# Engineering a minibinder against a heavy-metal-associated domain

The target is a heavy-metal-associated domain-containing protein from Anaerotignum lactatifermentans, possibly a single domain of it.

Target sequence: MKEMTISLKGLTCANCAGKIEKAVGEMPETKEAEINLLKQEMRLVPVAEADRTKLLEKVTETVHKYESDVEVSLVEKKKPQGEMTIS

Starting 90-residue minibinder: SSTIYKLVKQFVEKLKETKNPEAFSKIVDFFKKNFPGATESKDDDGSGLIKYENDDFTVAAQYSPERGKVMVDAEDADGDEETHTAKLPS

In silico complex, binder last:
Amino acid sequence: MKEMTISLKGLTCANCAGKIEKAVGEMPETKEAEINLLKQEMRLVPVAEADRTKLLEKVTETVHKYESDVEVSLVEKKKPQGEMTIS
Amino acid sequence: SSTIYKLVKQFVEKLKETKNPEAFSKIVDFFKKNFPGATESKDDDGSGLIKYENDDFTVAAQYSPERGKVMVDAEDADGDEETHTAKLPS
């Protein structure tokens, strides 16, 4: 299934990132989870039947158990409207 | 430049042979040699983050002893980006 990119704005703790990554990766809805602390993003590969909205909620709760001030949101893969070829 | 991406890739491939507890010191040595002035932070559990940035590129390494993993990300001024990950033997 299509991967999800989840913004983790404010996450700076490498220890917390490792723990969050492990906890999310162990969820039955998740095939793979990887946090890039430098971009403050999680790359999440859900299982085929996963509810993306409910999964985002579970991830948010998990992140907040370790870092309550982190802003968690889904980064939607949208066509870049301002980058269409116009030359 | 393509030189930065090759350098990072080669380093990460060598890290795959590095035992987990030894990895961060090798990452620090790599950054001190190739990217002087990099900033470093390390948590109590040994997790760490090292970042170097100039006008031409950004390189950063993220170490997780709990996951036994190093991630190195490089981005140049053109917006090209490569991320390389190594799983570390115990």
């Amino acid at each position: 299934m299509k991967e999800m990119t989840i913004s983790l704005k404010g996450l700076t703790c490498a220890n917390c990132a490792g723990k969050i990554e492990k906890a999310v990766g162990e969820m039955p809805e998740t095939k793979e989870a990887e946090i890039n602390l430098l971009k403050q993003e999680m790359r999440l590969v859900p299982v085929a039947e996963a509810d993306r909205t409910k999964l985002l909620e579970k991830v948010t709760e998990t992140v907040h158990k370790y870092e309550s001030d982190v802003e968690v949101s889904l980064v939607e893969k949208k066509k870049p409207q301002g980058e269409m070829t116009i030359s | 430049s393509s030189t930065i991406y090759k350098l990072v890739k080669q380093f990460v491939e060598k890290l795959k042979e590095t035992k987990n507890p030894e990895a961060f010191s090798k990452i620090v040595d790599f950054f001190k040699k190739n990217f002087p002035g990099a900033t470093e932070s390390k948590d109590d559990d040994g997790s760490g983050l090292i970042k170097y940035e100039n006008d031409d590129f950004t390189v950063a390494a993220q170490y997780s002893p709990e996951r036994g993993k190093v991630m190195v990300d490089a981005e140049d001024a053109d917006g090209d980006e490569e991320t390389h990950t190594a799983k570390l033997p115990s």

The target site comprises a helix bearing A14, N15, A17, G18, E21 and K22, a strand running through E34, I35 and N36, and a loop containing L37, L38 and K39. The binder meets it with strands and their connecting loops. All structures and binding effects here are computational predictions, with no experimental measurements behind them.

Each round makes several swaps in the baseline, the best design so far, and is compared with it. Target residues are labelled as such; all others belong to the binder.

## The target helix and its neighbouring strand

Round 1 combines S41K, R67L and H84V, and scores above the starting design. Loop residue R67 forms a salt bridge and a backbone hydrogen bond with target E21. Leucine gives these up but still lies against target E21 and K22, suggesting that nonpolar contact with their side-chain stems suffices. On the strands, K41 only grazes target T12 and V84 makes no lasting contact. No swap can be credited alone, and all three enter the baseline.

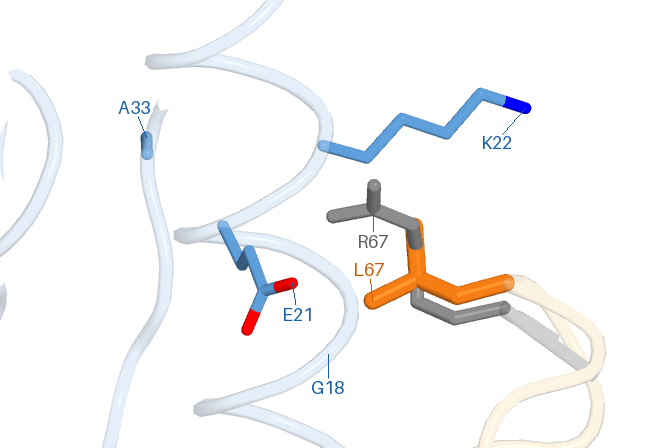
R67L beside target G18, E21, K22 and A33, with the old side chain gray, the new one orange and target residues blue. Dashes in these pictures mark polar contacts in a single prediction; the text counts only contacts that most of the models share.

Round 2, M71L with D73Y on strand 4, is predicted to boost binding. L71 keeps methionine's contact with target E34 but not with target N36. Y73 loses aspartate's hydrogen bond to target N36 and rests against target K39 as well as L38, while T58 and E81 lose packing there. The broad ring may cover this loop better than a short carboxylate. Both swaps carry forward.

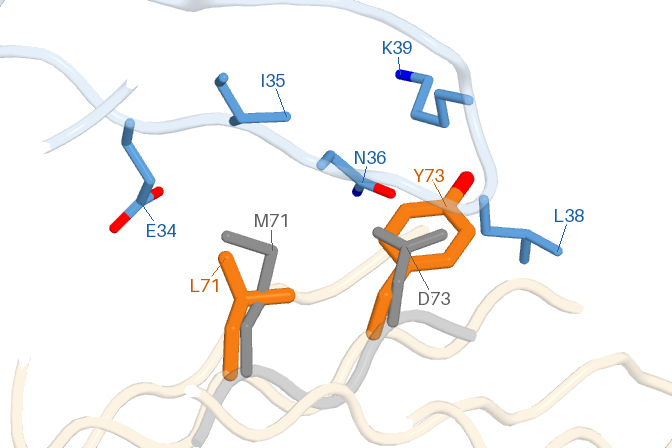
D73Y and M71L near target E34, N36, L38 and K39.

In round 3, D43S, S64T and L71Q rank far worse, and the complex cannot be modelled reliably. In the baseline, D43 on strand 1 hydrogen-bonds to the backbone of target A14 and N15, and S64 skims target G18. Serine's shorter reach at 43 or added polarity at 71 may contribute.

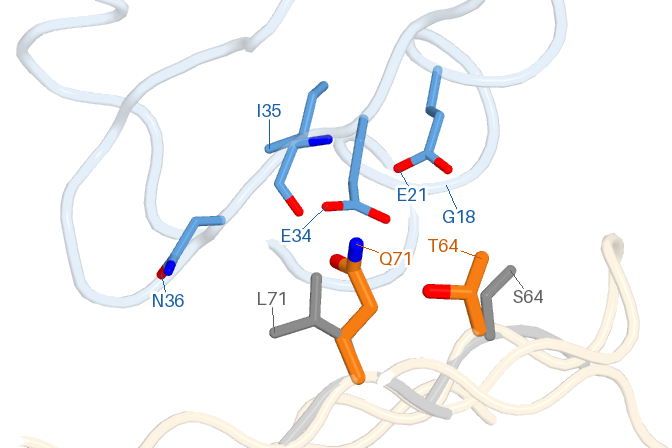
L71Q and S64T laid onto the earlier design's pose, near target G18, E21 and E34.

Round 4 pairs D45L with Q62Y and is predicted to be highly damaging. The binder's placement becomes uncertain. Q62, on strand 3, normally hydrogen-bonds to the backbone of target I35 and L37, a geometry that bulky tyrosine probably cannot reproduce. Leucine also removes the loop carboxylate beside target N15.

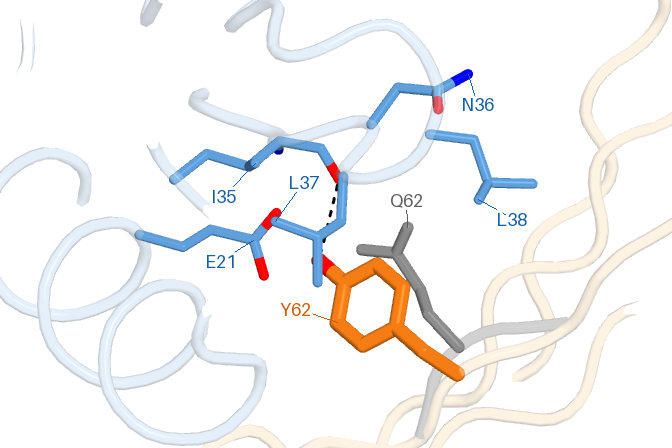
Q62Y near target I35, N36, L37 and L38.

With D43S and A60P, round 5 scores far below the baseline and yields no dependable complex. D43 is again shortened, and proline replaces an alanine lying against target L38. Lacking a backbone NH, proline may disrupt strand 3.

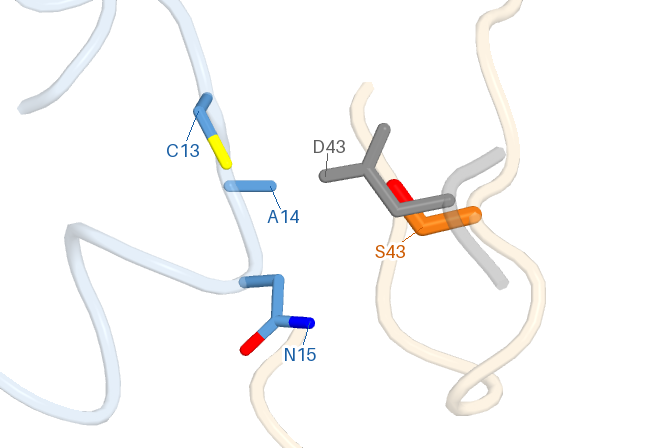
D43S laid onto the earlier design's pose, beside target C13, A14 and N15.

Round 6 introduces K69R and L71M, which are predicted to diminish binding sharply. K69 on strand 4 forms salt bridges with target E21 and E34, linking helix and strand, whereas arginine pairs only with target E21. M71 regains contact with target N36. The lost bridge is a plausible cause, since preserving charge need not preserve geometry.

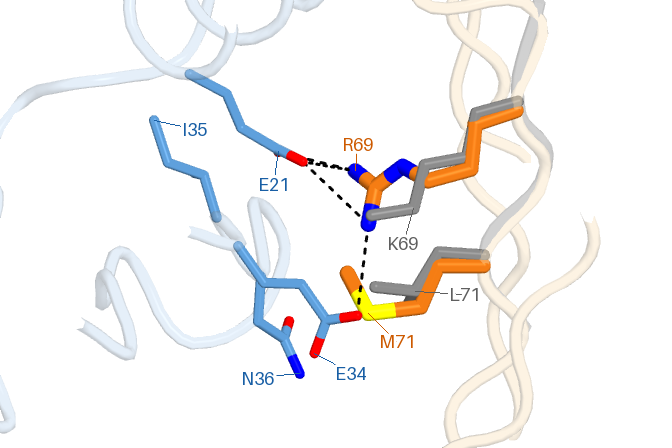
K69R and L71M near target E21, E34, I35 and N36.

## The exposed target backbone and its flanks

Round 7's S47T, Q62M and T85E are predicted to be strongly deleterious, leaving no trustworthy arrangement to inspect. Methionine cannot replace glutamine's hydrogen bonds. Threonine adds a branch where S47 meets target A14 and N15, and E85 puts negative charge near target E34. Any of these could matter.

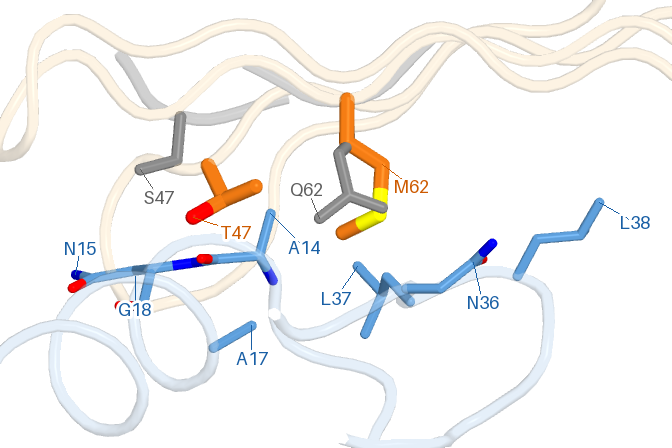
Q62M and S47T laid onto the earlier design's pose, near target A14, N15, L37 and L38.

Q62V and L71N, in round 8, rank far worse. The new contacts are uncertain, but valine has no amide to offer the target backbone, and asparagine probably packs less well than leucine against target E34.

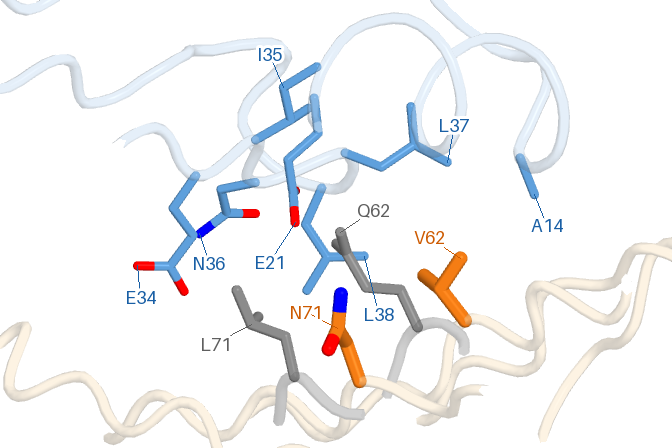
Q62V and L71N near target E34, I35, N36 and L37.

Round 9 places D45Y and E66W in binder loops and scores far below the baseline. Y45 still touches target N15. W66 spreads over target G18, K19 and K22 but forfeits the salt bridge to target K22, and L67 gains contact with target G18. D43 loses its hydrogen bond to target A14 and its packing with target N15. The large rings may shift the binder along the helix.

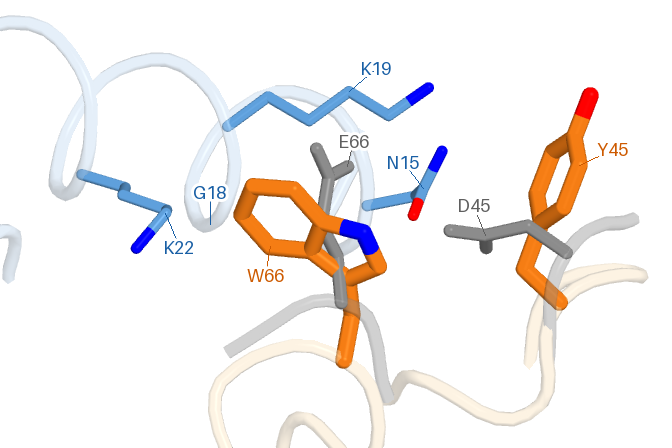
E66W and D45Y beside target N15, G18, K19 and K22.

In round 10, L67Y and Y73E are predicted to be severely damaging, and no reliable binding mode emerges. Glutamate removes the ring covering target L38 and K39, while tyrosine at 67 may crowd target E21 and K22.

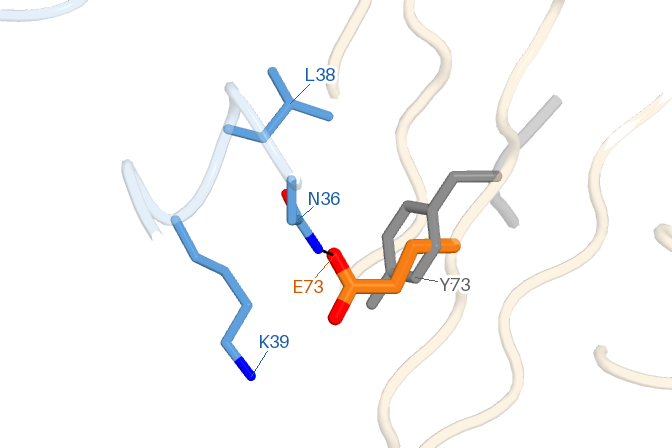
Y73E near target N36, L38 and K39.

Round 11, K41R with G48V, ranks worse. Arginine, like lysine, only brushes target T12. On strand 2, valine loses glycine's faint contact with target A14, while elsewhere T85 gains a hydrogen bond to target E34. These contacts do not explain the decline.

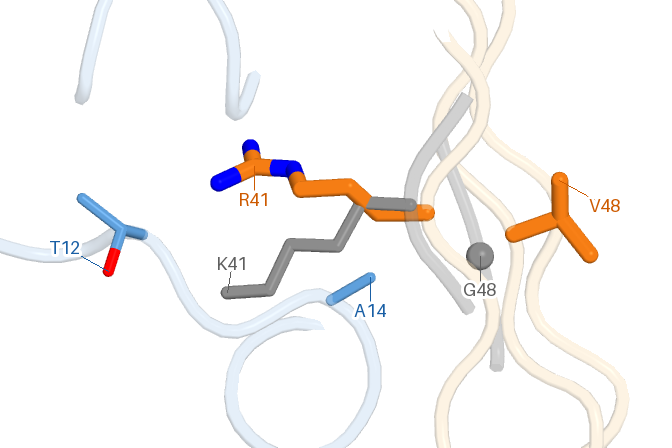
K41R and G48V near target T12 and A14.

## The target's helix face and leucine loop

Round 12 brings A60M and S64M to strand 3 and is predicted to be advantageous. M60 retains alanine's contact with target L38, which T58 now touches in place of K51. Where S64 scarcely reaches target G18, M64 settles against target A17 and G18. These small residues plausibly leave room for a long, flexible nonpolar chain, although the swaps are not tested separately. Both join the baseline.

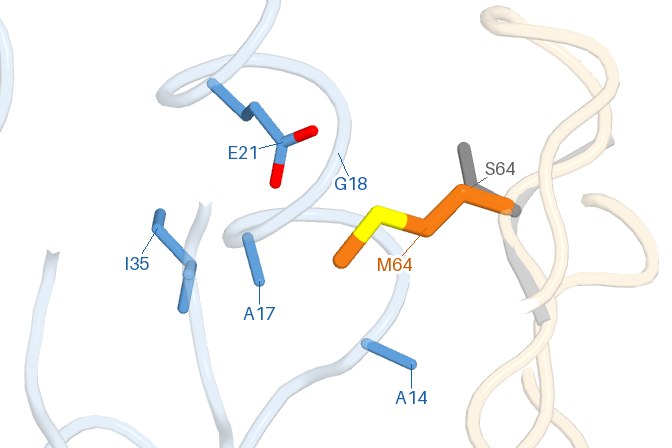
S64M beside target A14, A17, G18, E21 and I35.

D43A, Q62E and E81G make up round 13, which scores far below the new baseline and cannot be placed with confidence. Alanine cannot form D43's hydrogen bonds, and glycine removes E81's salt bridge to target K39. Glutamate resembles Q62 in shape but lacks its hydrogen-bond donor, which the target backbone may require.

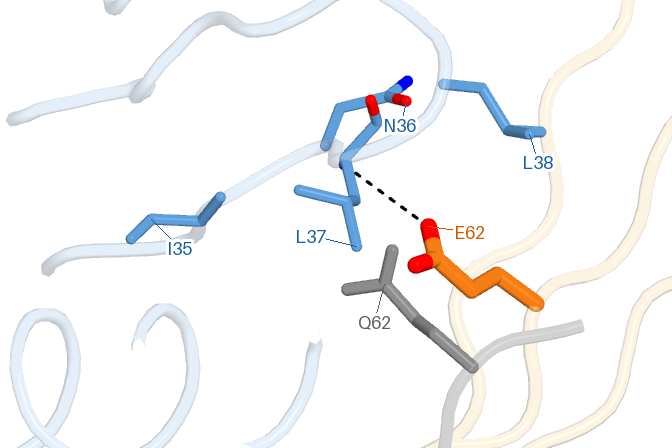
Q62E near target I35, N36, L37 and L38.

Round 14 combines G48S, Y73L and E75K and is predicted to diminish binding greatly. Without a credible complex, only the old contacts offer clues. G48 and E75 lightly touch target A14 and L38, respectively, whereas Y73 covers target L38 and K39, a surface that leucine may be too small to span.

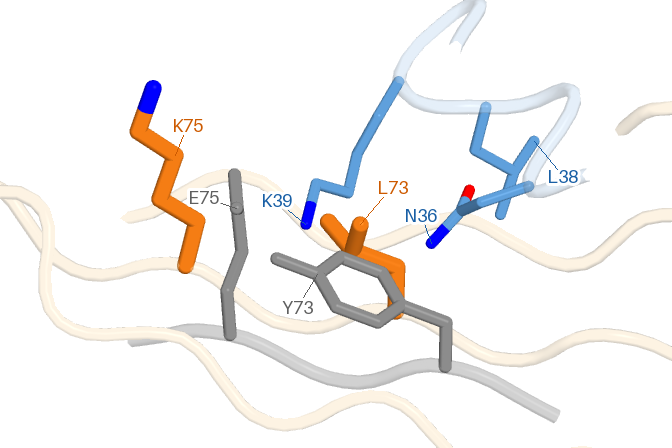
Y73L and E75K near target N36, L38 and K39.

## The acidic rim of the binder

In round 15, D80N and E82L are predicted to be neutral. Neither strand 5 position contacts the target consistently, before or after, and the baseline stands.

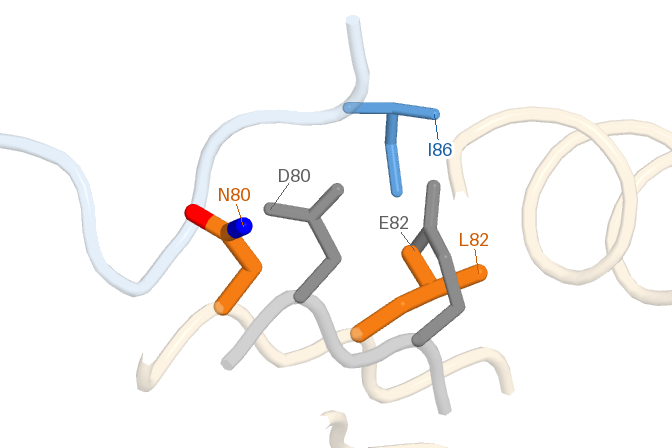
E82L and D80N with target I86.

Round 16, with D56N, E66M and D80N, scores about level with the baseline and is not kept. Positions 56 and 80 have no lasting target contact. M66 trades contact with target K22 for target N15, G18 and K19, apparently an even exchange.

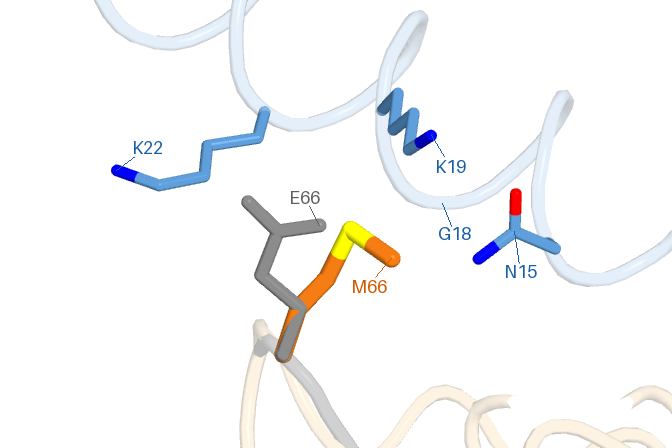
E66M beside target N15, G18, K19 and K22.

Round 17's D43E and D80N are predicted to be tolerated, without gain, and are not retained. E43 still touches target N15 but loses aspartate's backbone hydrogen bonds, while N80 stays out of contact. S47 switches from packing against target N15 to bonding with its backbone, and K51 regains target L38, which may compensate.

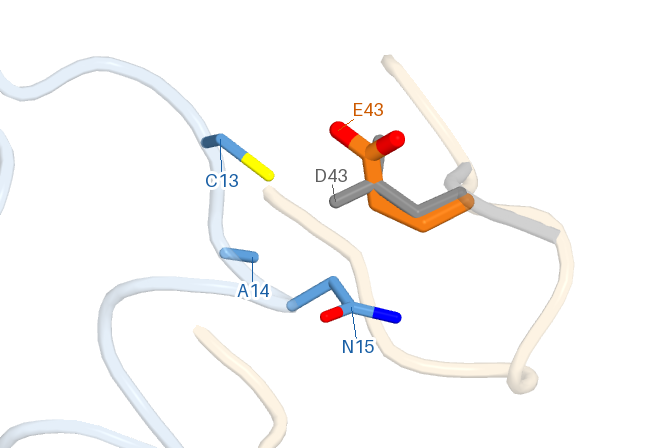
D43E beside target C13, A14 and N15.

D45E and L71A rank far worse in round 18. E45 keeps contact with target N15, but D43 loses its packing there and its hydrogen bond to target A14. Alanine hardly reaches target E34, although Y73 gains contact with target N36. Because round 17 tolerates losing D43's bonds, that loss alone seems insufficient, and reduced packing at 71 may contribute.

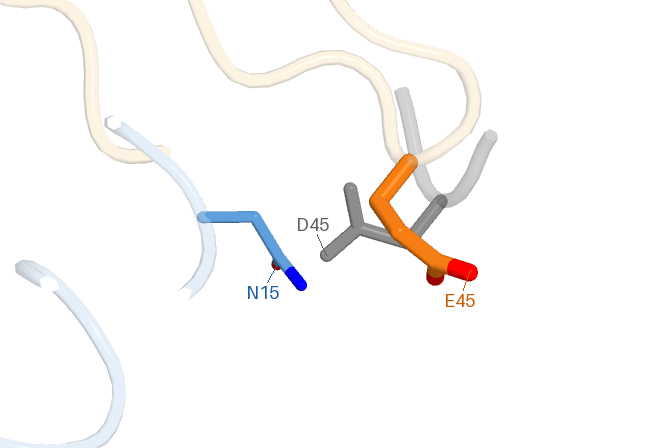
D45E beside target N15.

Round 19 pairs L49M with E81Q and is predicted to be neutral. On strand 2, methionine preserves leucine's contact with target L37. Q81 replaces the salt bridge to target K39 with a hydrogen bond, apparently an adequate substitute. The baseline is unchanged.

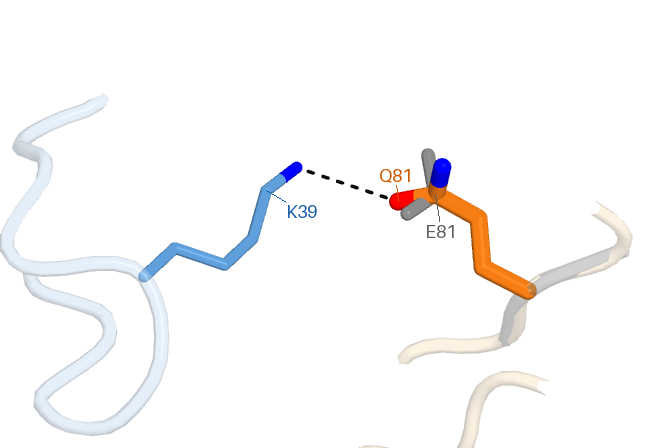
E81Q beside target K39.

## The whole interface

The best design comes from round 12 and ranks far better than the start. It carries S41K, A60M, S64M, R67L, M71L, D73Y and H84V, and its interface is predicted with confidence.

Final sequence: SSTIYKLVKQFVEKLKETKNPEAFSKIVDFFKKNFPGATEKKDDDGSGLIKYENDDFTVMAQYMPELGKVLVYAEDADGDEETVTAKLPS

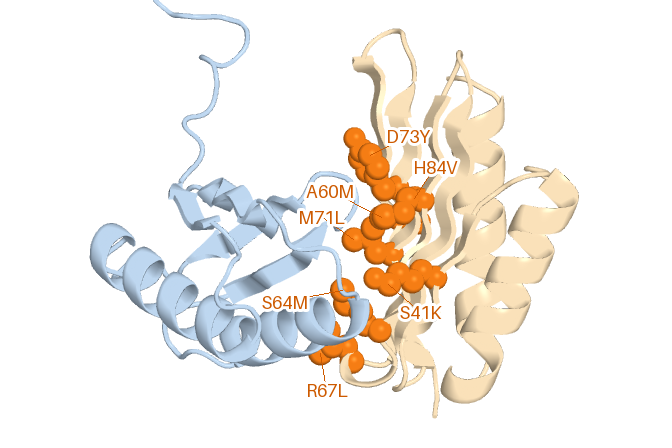
The final complex, with the target pale blue, the binder pale orange and side chains that differ from the start as orange spheres.

The predictions favor precisely placed polar groups: Q62 for the backbone of target I35 and L37, K69 between target E21 and E34, and D43, D45 and S47 around target A14 and N15. Glutamate is tolerated at 43, as is glutamine at 81 beside target K39.

Around these, they favor nonpolar cover: M64 over target A17 and G18, L67 along target E21 and K22, L71 against target E34, leucine or methionine at 49 for target L37, and M60 and aromatic Y73 at target L38.

They disfavor replacing Q62, K69, D45 or Y73, shortening D43, making position 71 small or polar, and putting proline in strand 3. Each of these changes occurs alongside other swaps, so the individual cautions remain inferences, with the most repeated support at Q62.